# Side-chain replacements in a nanobody against the RoqA carrier domain

The carrier domain of the nonribosomal peptide synthase RoqA, from *Penicillium rubens*, confronts a binder with mixed chemistry. Nonpolar helical side chains lie among serines, charged residues and a glycine-rich loop, so covering the greasy surface also means finding partners for polar groups that lose their water.

Target sequence: KPTTEQERFVRASFATALSLNEEAIGMDDSFFALGGDSITAMRVLTLCRRRNMAISMQEFLSKNTVTLFCKHVILIQ

Starting nanobody: QVQLVETGGGSVQAGDSLTLSCAASERLSDLYQVGWYRQVPGKEREPVAALLIKTGRTNYADSVEGRFTISRDNAKNTMYLRMSSLKPEDTAVYYCAAFVLLRGGPIPEYWGQGTQVTVSS

Structure prediction before any mutation:
């Protein structure tokens, strides 16, 4: 269950990119196990950059849950 | 470990078509995802096309939607990127990529060495 605004936004971004309900996105579910691919992953990264949260594609491939994303995202200004 | 070898790059003029090939050391049916990325010097690699093996679903970057087609030939253990209506902006090194599902860990992505595509105006 998300506890921060960043976690809620990232979870919503996963849901948008995957065309799933947010409720289907567990905080520790792998984006790729939920049916994600490199293109939908880039869409998540693009959505998050609009909220000043940056992570590289390579980092996201290993940090691919909502929880891990939020721990490793870099806030850009 | 998955080994990937790209071929088919070259120099073409704007508007031309080109097909890239990627031979894999593993059966494509054993992979989670295959796809193509490209990289302009000084920039990060960006995904161009993805094919999810289990469902056959394809996705494309907005910049290439309608112009590029990813496909595969399981018998030849090869995937392809057919590029049409090429633009100078498509100039890049193109990499094929594969994800393998590993028990208990992140899904790693494996890369080829890359093939240059140059599109002149």
């Amino acid at each position: 269950k998300p506890t921060t605004e960043q976690e809620r936004f990232v979870r919503a971004s996963f849901a948008t990119a995957l065309s799933l309900n947010e409720e289907a996105i567990g905080m520790d579910d792998s984006f790729f196990a939920l049916g994600g691919d490199s293109i939908t992953a880039m869409r998540v990264l693009t959505l998050c950059r609009r909220r000043n949260m940056a992570i590289s594609m390579q980092e996201f491939l290993s940090k691919n849950t909502v929880t891990l994303f939020c721990k490793h995202v870099i806030l850009i200004q | 470990q998955v080994q990937l070898v790209e071929t088919g790059g070259g120099s073409v003029q704007a508007g031309d078509s080109l097909t890239l090939s990627c031979a894999a050391s593993e059966r494509l049916s054993d992979l989670y995802q295959v796809g193509w990325y490209r990289q302009v010097p000084g920039k990060e690699r960006e995904p161009v096309a993805a094919l999810l093996i289990k469902t056959g679903r394809t996705n494309y970057a907005d910049s290439v939607e309608g112009r590029f087609t990813i496909s595969r030939d399981n018998a030849k253990n090869t995937m392809y990127l057919r590029m049409s209506s090429l633009k100078p902006e498509d100039t890049a090194v193109y990499y094929c990529a594969a994800f393998v599902l590993l028990r208990g860990g992140p899904i790693p992505e494996y890369w080829g060495q890359g093939t240059q595509v140059t599109v002149s105006s």

Residues were numbered sequentially along each chain, without an antibody numbering scheme. All structures and outcomes below came from computational prediction and assessment of the interface, and none was measured.

At the start, the nanobody's CDR1, CDR2 and framework surrounded target Asp37, Ser38 and Ile39, CDR1 also met target Phe32 and Gly36, and CDR3 lay against target Phe32, Leu61 and Ser62. Each trial was built on the running best, initially this design, and compared with it.

## Trial 1: Y32V/F99W

Binder Tyr32 (CDR1) packed on target Phe32 and hydrogen-bonded to the backbone of target Phe32 and Gly36, while binder Phe99 (CDR3) rested on target Leu61. The variant was predicted to bind much worse, and no reliable pose emerged. Valine lacks tyrosine's reach and hydroxyl, and tryptophan may have been too bulky; either could have been responsible.

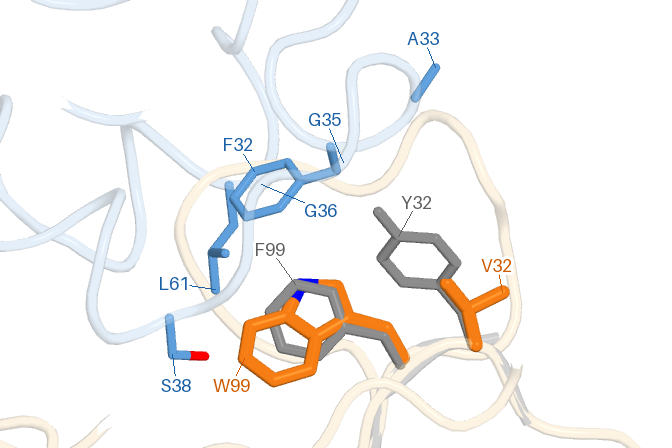
Y32V/F99W laid onto the earlier pose near target Phe32, Gly36 and Leu61, with old side chains gray, new ones orange and target residues blue. Here and below, any dashes link polar atoms that lie close in one sampled model; the text follows the consensus of the predictions, so the two can differ.

## Trial 2: P106A

Pro106, in the binder's CDR3, lay against target Ser62. Alanine was predicted to strengthen binding and entered the running best. It made no persistent contact itself, but the backbone of neighboring Gly105 gained a hydrogen bond to target Asn64. Removing the proline ring may have freed the loop to make that approach.

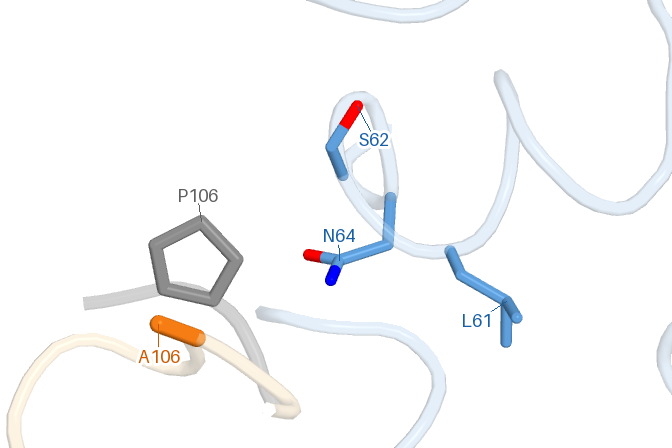
P106A beside target Leu61, Ser62 and Asn64.

## Trial 3: R57K/F99S

Binder Arg57 (CDR2) hydrogen-bonded to the backbone of target Gly35, and binder Phe99 covered target Leu61. A large predicted loss followed, and the complex could not be modelled with confidence. Lysine keeps the charge without arginine's broad hydrogen-bonding head, and serine offers little nonpolar surface, but their effects were not separated.

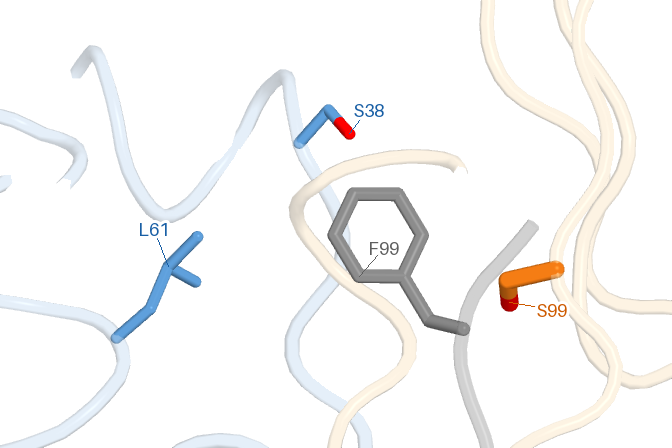
F99S near target Ser38 and Leu61.

## Trial 4: N59H/G105D

Binder Asn59 (CDR2) hydrogen-bonded to target Asp37 and touched both it and Ile39; the backbone of binder Gly105 bonded to target Ser30 and Asn64. The pair was predicted to weaken binding. Histidine kept asparagine's contacts and added target Thr40, whereas aspartate lost glycine's bonds and only grazed target Ser62 and Leu68. Binder Leu101 also left target Ala33, so disturbance of CDR3 seemed the likelier cause.

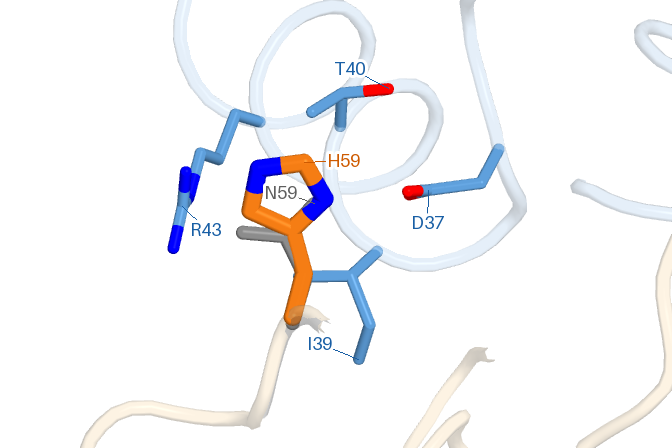
N59H among target Asp37, Ile39, Thr40 and Arg43.

## Trial 5: G105T/I107Q

In CDR3, Gly105 made its backbone bonds to target Ser30 and Asn64, and Ile107 leaned on target Phe32. This variant was expected to be a weaker binder. Threonine only brushed the target and glutamine found no lasting partner, while binder Pro47 and Leu101 lost target Met57 and Ala33, respectively. Branching may have restricted the loop, and an amide probably suited the aromatic ring less well.

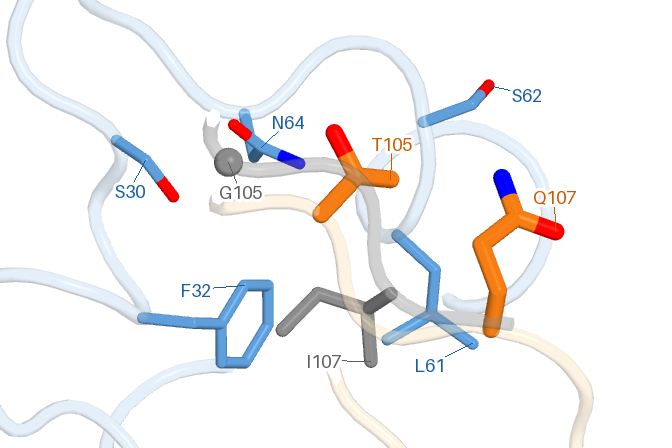
G105T/I107Q with target Ser30, Phe32, Leu61, Ser62 and Asn64.

## Trial 6: Q33E/V100R

Binder Gln33 (CDR1) touched target Asp37 and hydrogen-bonded to the backbone and side chain of target Ser38; binder Val100 (CDR3) had no stable contact. The result was a predicted gain, and both replacements were carried forward. Glutamate kept the bonds and added packing on Ser38, while arginine stayed off the target. Binder Ile107 gained target Leu61, and binder Pro47 lost target Met57. A carboxylate may accept serine's hydrogen bonds better than an amide, although neither replacement was tried alone.

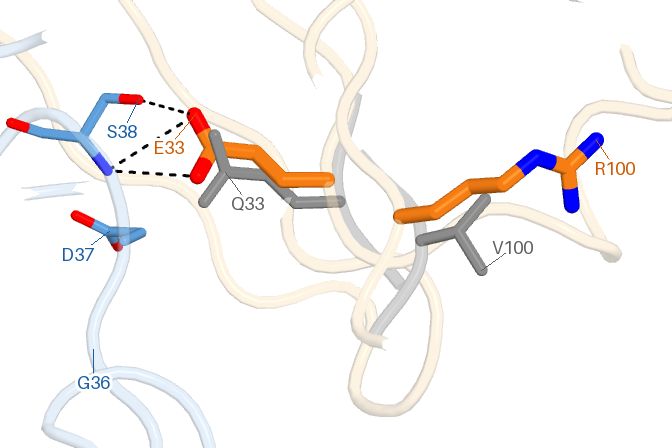
Q33E/V100R, shown with target Gly36, Asp37 and Ser38.

## Trial 7: L52F/F99V

Binder Leu52 (CDR2) sat against target Asp37, and binder Phe99 against target Leu61. With both replaced, the nanobody was predicted to bind far worse and had no dependable pose. A ring might have crowded Asp37, or valine might have fallen short of Leu61.

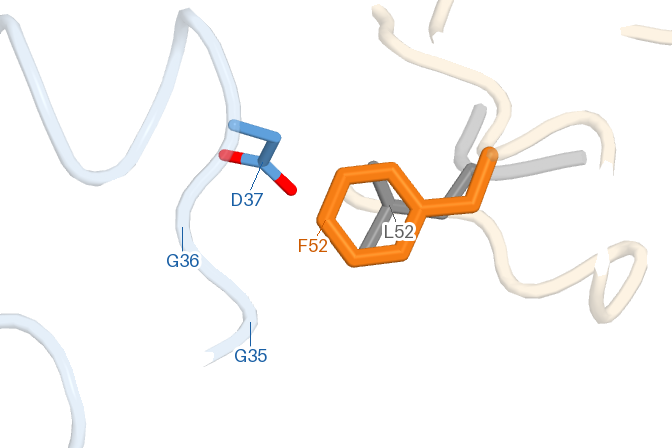
L52F next to target Gly35, Gly36 and Asp37.

## Trial 8: I107T

Binder Ile107 now packed on target Phe32 and Leu61. Threonine left predicted binding essentially unchanged and was not kept. It traded that packing for a hydrogen bond to the Leu61 backbone. Binder Tyr37 and Pro47 gained target Met57 and binder Phe99 gained target Phe32, while binder Asn59 stopped packing on target Asp37. These exchanges apparently balanced.

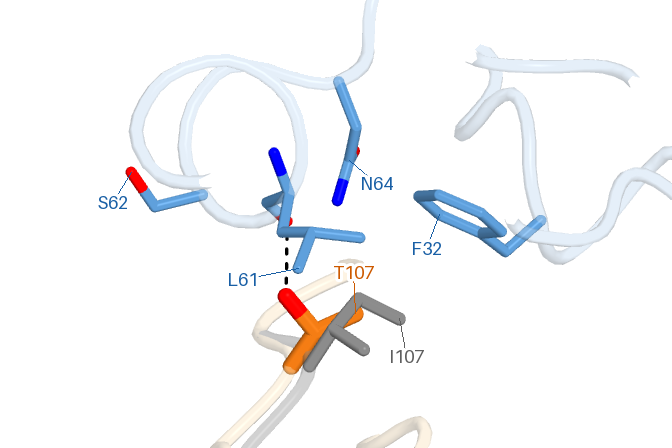
I107T near target Phe32, Leu61, Ser62 and Asn64.

## Trial 9: F99L/L101R

The CDR3 residues Phe99 and Leu101 covered target Leu61 and Phe32, respectively. Their replacement was predicted to weaken binding greatly. Neither new side chain held a contact, and the pose shifted. Binder Leu102 and Ala106 moved onto target Phe32, while binder Tyr32 lost its packing there and its bond to target Gly36, and binder Glu33 lost the target Ser38 backbone. Weaker nonpolar support from CDR3 may thus have unsettled CDR1.

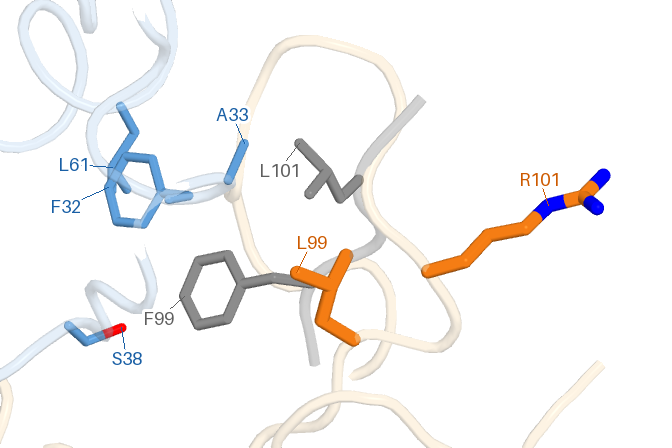
F99L/L101R with target Phe32, Ala33, Ser38 and Leu61.

## Trial 10: D30S/I107V

Binder Asp30 (CDR1) had no regular partner, and binder Ile107 touched target Phe32 and Leu61. The variant was expected to be a stronger binder and became the running best. Serine likewise stayed clear of the target, and valine kept only the Phe32 contact. The contacts did not explain the gain.

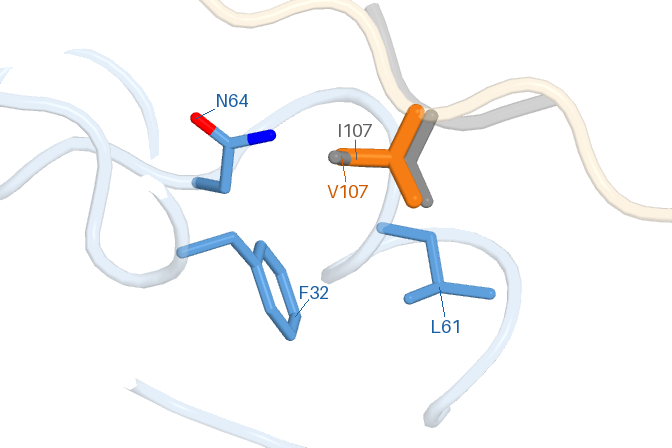
I107V beside target Phe32, Leu61 and Asn64.

## Trial 11: Y32L

Binder Tyr32 still packed on target Phe32 and bonded to the backbone of that residue and Gly36. Leucine alone produced a large predicted loss. It retained the packing but none of the hydrogen bonds, and binder Leu101 lost target Phe32. Nonpolar contact was apparently insufficient without a ring holding a hydroxyl against the target backbone.

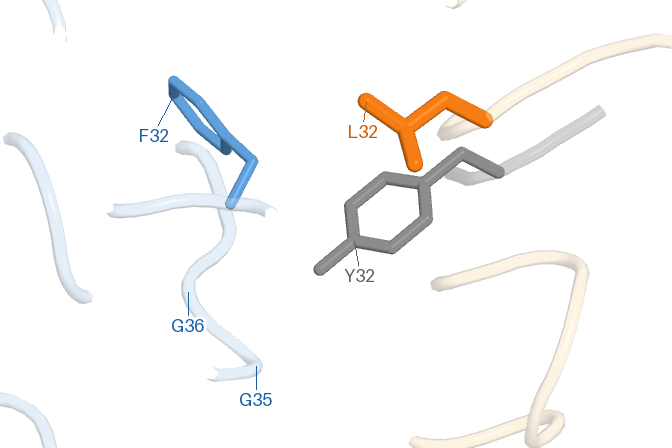
Y32L near target Phe32, Gly35 and Gly36.

## Trial 12: E33D/N59S

Binder Glu33 hydrogen-bonded to target Ser38 and packed on it and Asp37; binder Asn59 bonded to Asp37 and also touched target Ile39. Shortening both was predicted to weaken binding sharply, and no credible pose was found. Both stayed polar, so one or both may simply have lacked the necessary reach.

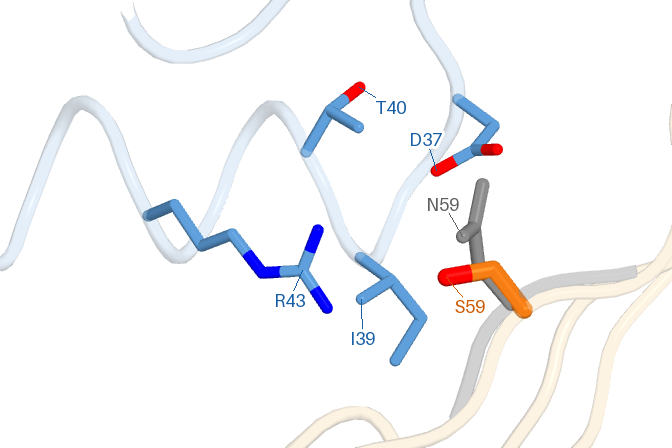
N59S laid onto the earlier pose with target Asp37, Ile39, Thr40 and Arg43.

## Trial 13: F99N/G105T

Binder Phe99 lay on target Leu61, and the binder Gly105 backbone bonded to target Asn64. This design was expected to be a much weaker binder. Asparagine merely skimmed target Ser38, and threonine packed on target Ser62 without the Asn64 bond. Binder Leu101 and Val107 lost target Ala33 and Phe32, respectively, suggesting a general loosening of CDR3.

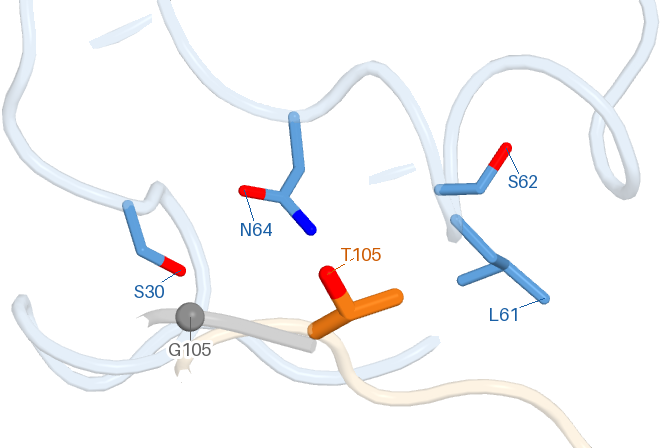
G105T with target Ser30, Leu61, Ser62 and Asn64.

## Trial 14: Y32L/V107M

Binder Tyr32 and Val107 both touched target Phe32, with the tyrosine also bonding to the target backbone. The variant was predicted to bind much worse. Neither new residue maintained a contact, and binder Leu101 also left Phe32. Since Y32L alone had caused a large loss, methionine's share was unclear.

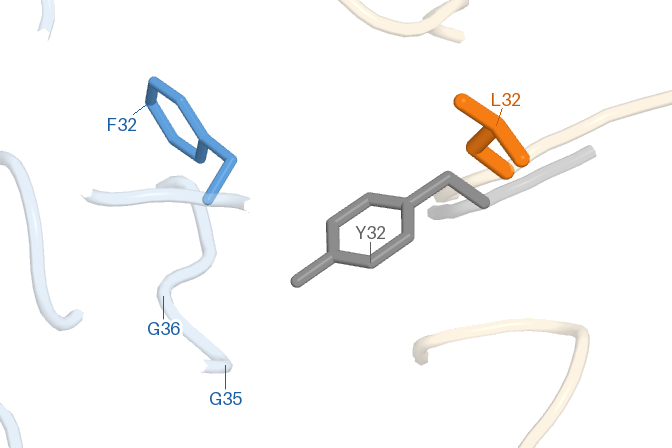
Y32L, shown with target Phe32, Gly35 and Gly36.

## Trial 15: L101Q/E109A

In CDR3, Leu101 packed on target Phe32 and Ala33, while Glu109 only grazed target Gln58 and Leu61. The pair was predicted to bind better and joined the running best. Glutamine made no lasting contact and alanine just brushed Leu61. However, binder Leu102 gained target Ser30, and framework Glu44 and Asp62 formed salt bridges with target Arg49 and Arg43, respectively. The benefit may have been indirect, through a small adjustment of the fit.

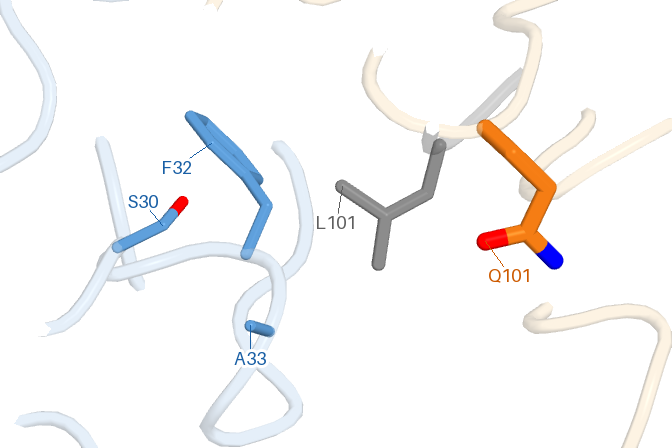
L101Q near target Ser30, Phe32 and Ala33.

## Trial 16: A50L/F99I

Binder Ala50 (CDR2) touched target Asp37, and binder Phe99 touched target Leu61. Replacing them gave a large predicted loss. Isoleucine kept Leu61, leucine spread across target Asp37, Ser38 and Ile39, and binder Tyr37 and Pro47 gained target Met57. Yet binder Glu33 stopped packing on Asp37 and Ser38, and the binder Tyr60 backbone lost its bond to target Arg43. Leucine may have crowded this polar cluster, though losing the aromatic ring could also have mattered.

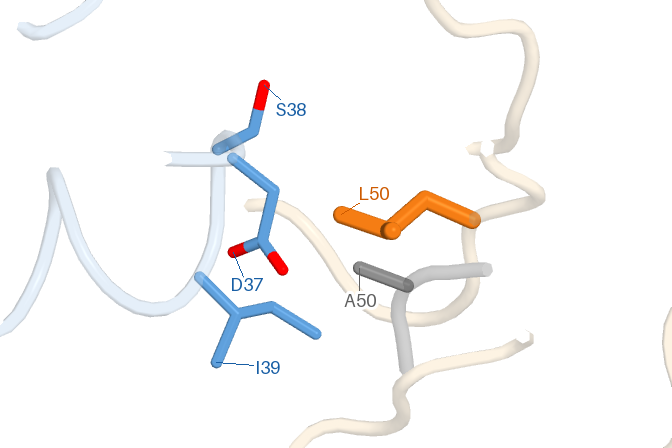
A50L against target Asp37, Ser38 and Ile39.

## Trial 17: R57Q/N59Q

Binder Arg57 bonded to the target Gly35 backbone and now formed a salt bridge with target Asp37; binder Asn59 engaged Asp37 and Ile39. The glutamine variant was expected to be a far weaker binder, and its pose remained uncertain. Removing one residue's positive charge while lengthening the other plausibly left Asp37 poorly paired.

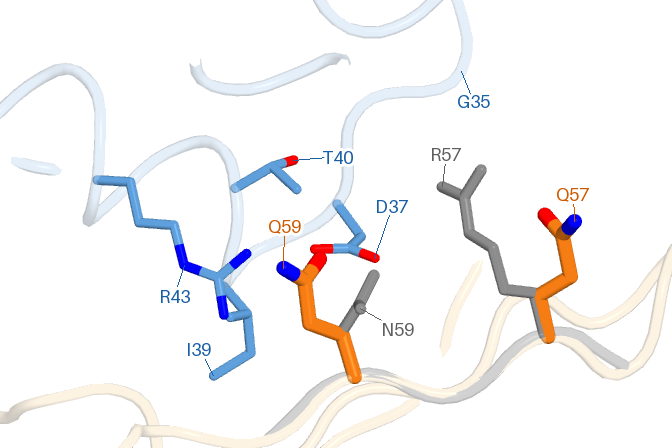
R57Q/N59Q laid onto the earlier pose near target Gly35, Asp37, Ile39 and Arg43.

## Trial 18: G104S

Gly104, in the binder's CDR3, had no consistent target contact. Serine was predicted to weaken binding. It made no contact either, but binder Leu102 lost target Ser30 and Ala33, and the salt bridge from binder Glu44 to target Arg49 disappeared. Glycine may have allowed a loop shape that serine disfavors.

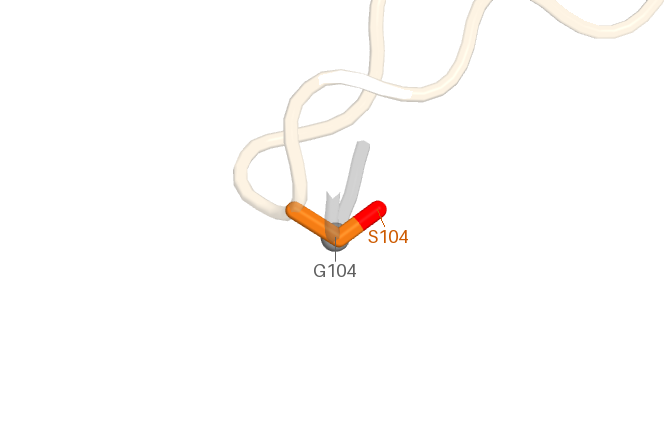
G104S, with no target residue close enough to be drawn.

## The final design

The best design overall came from trial 15 and carried D30S/Q33E/V100R/L101Q/P106A/I107V/E109A. It was predicted to bind far better than the start, with a confidently modelled interface.

Final nanobody: QVQLVETGGGSVQAGDSLTLSCAASERLSSLYEVGWYRQVPGKEREPVAALLIKTGRTNYADSVEGRFTISRDNAKNTMYLRMSSLKPEDTAVYYCAAFRQLRGGAVPAYWGQGTQVTVSS

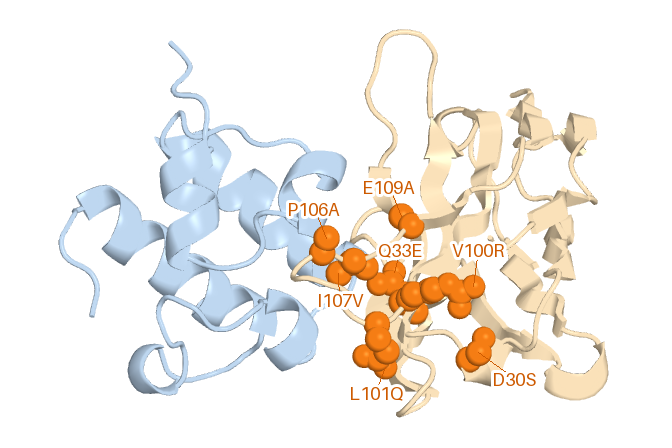
The final complex, with the target pale blue, the binder pale orange and side chains that differ from the start as orange spheres.

## What the predictions favored against this target

The predictions favored tyrosine at binder position 32, covering target Phe32 while hydrogen-bonding to the target backbone. Around target Asp37 and Ser38, they favored polar partners of suitable length (binder Glu33, Tyr37, Arg57 and Asn59) beside a small Ala50 and an aliphatic Leu52. Framework Pro47 covered target Ile39 and Met42, and acidic Glu44 and Asp62 matched the target's arginines, although these three were never varied.

In CDR3, the favored arrangement was Phe99 on target Leu61, Leu102 on target Ser30 and Ala33, glycines at 104 and 105, and alanine at 106. Position 107 suited a compact branched residue; in the final model, valine touched target Phe32 and Leu61 and made a backbone hydrogen bond with the latter.

The clearest replacements to avoid were those of Tyr32 and Gly104, each a predicted loss when tried alone. Every variant that altered Phe99, Gly105, Arg57 or Asn59, enlarged Ala50 or Leu52, or shortened Glu33 was also predicted to bind worse, but each carried a second replacement, making those cautions less certain.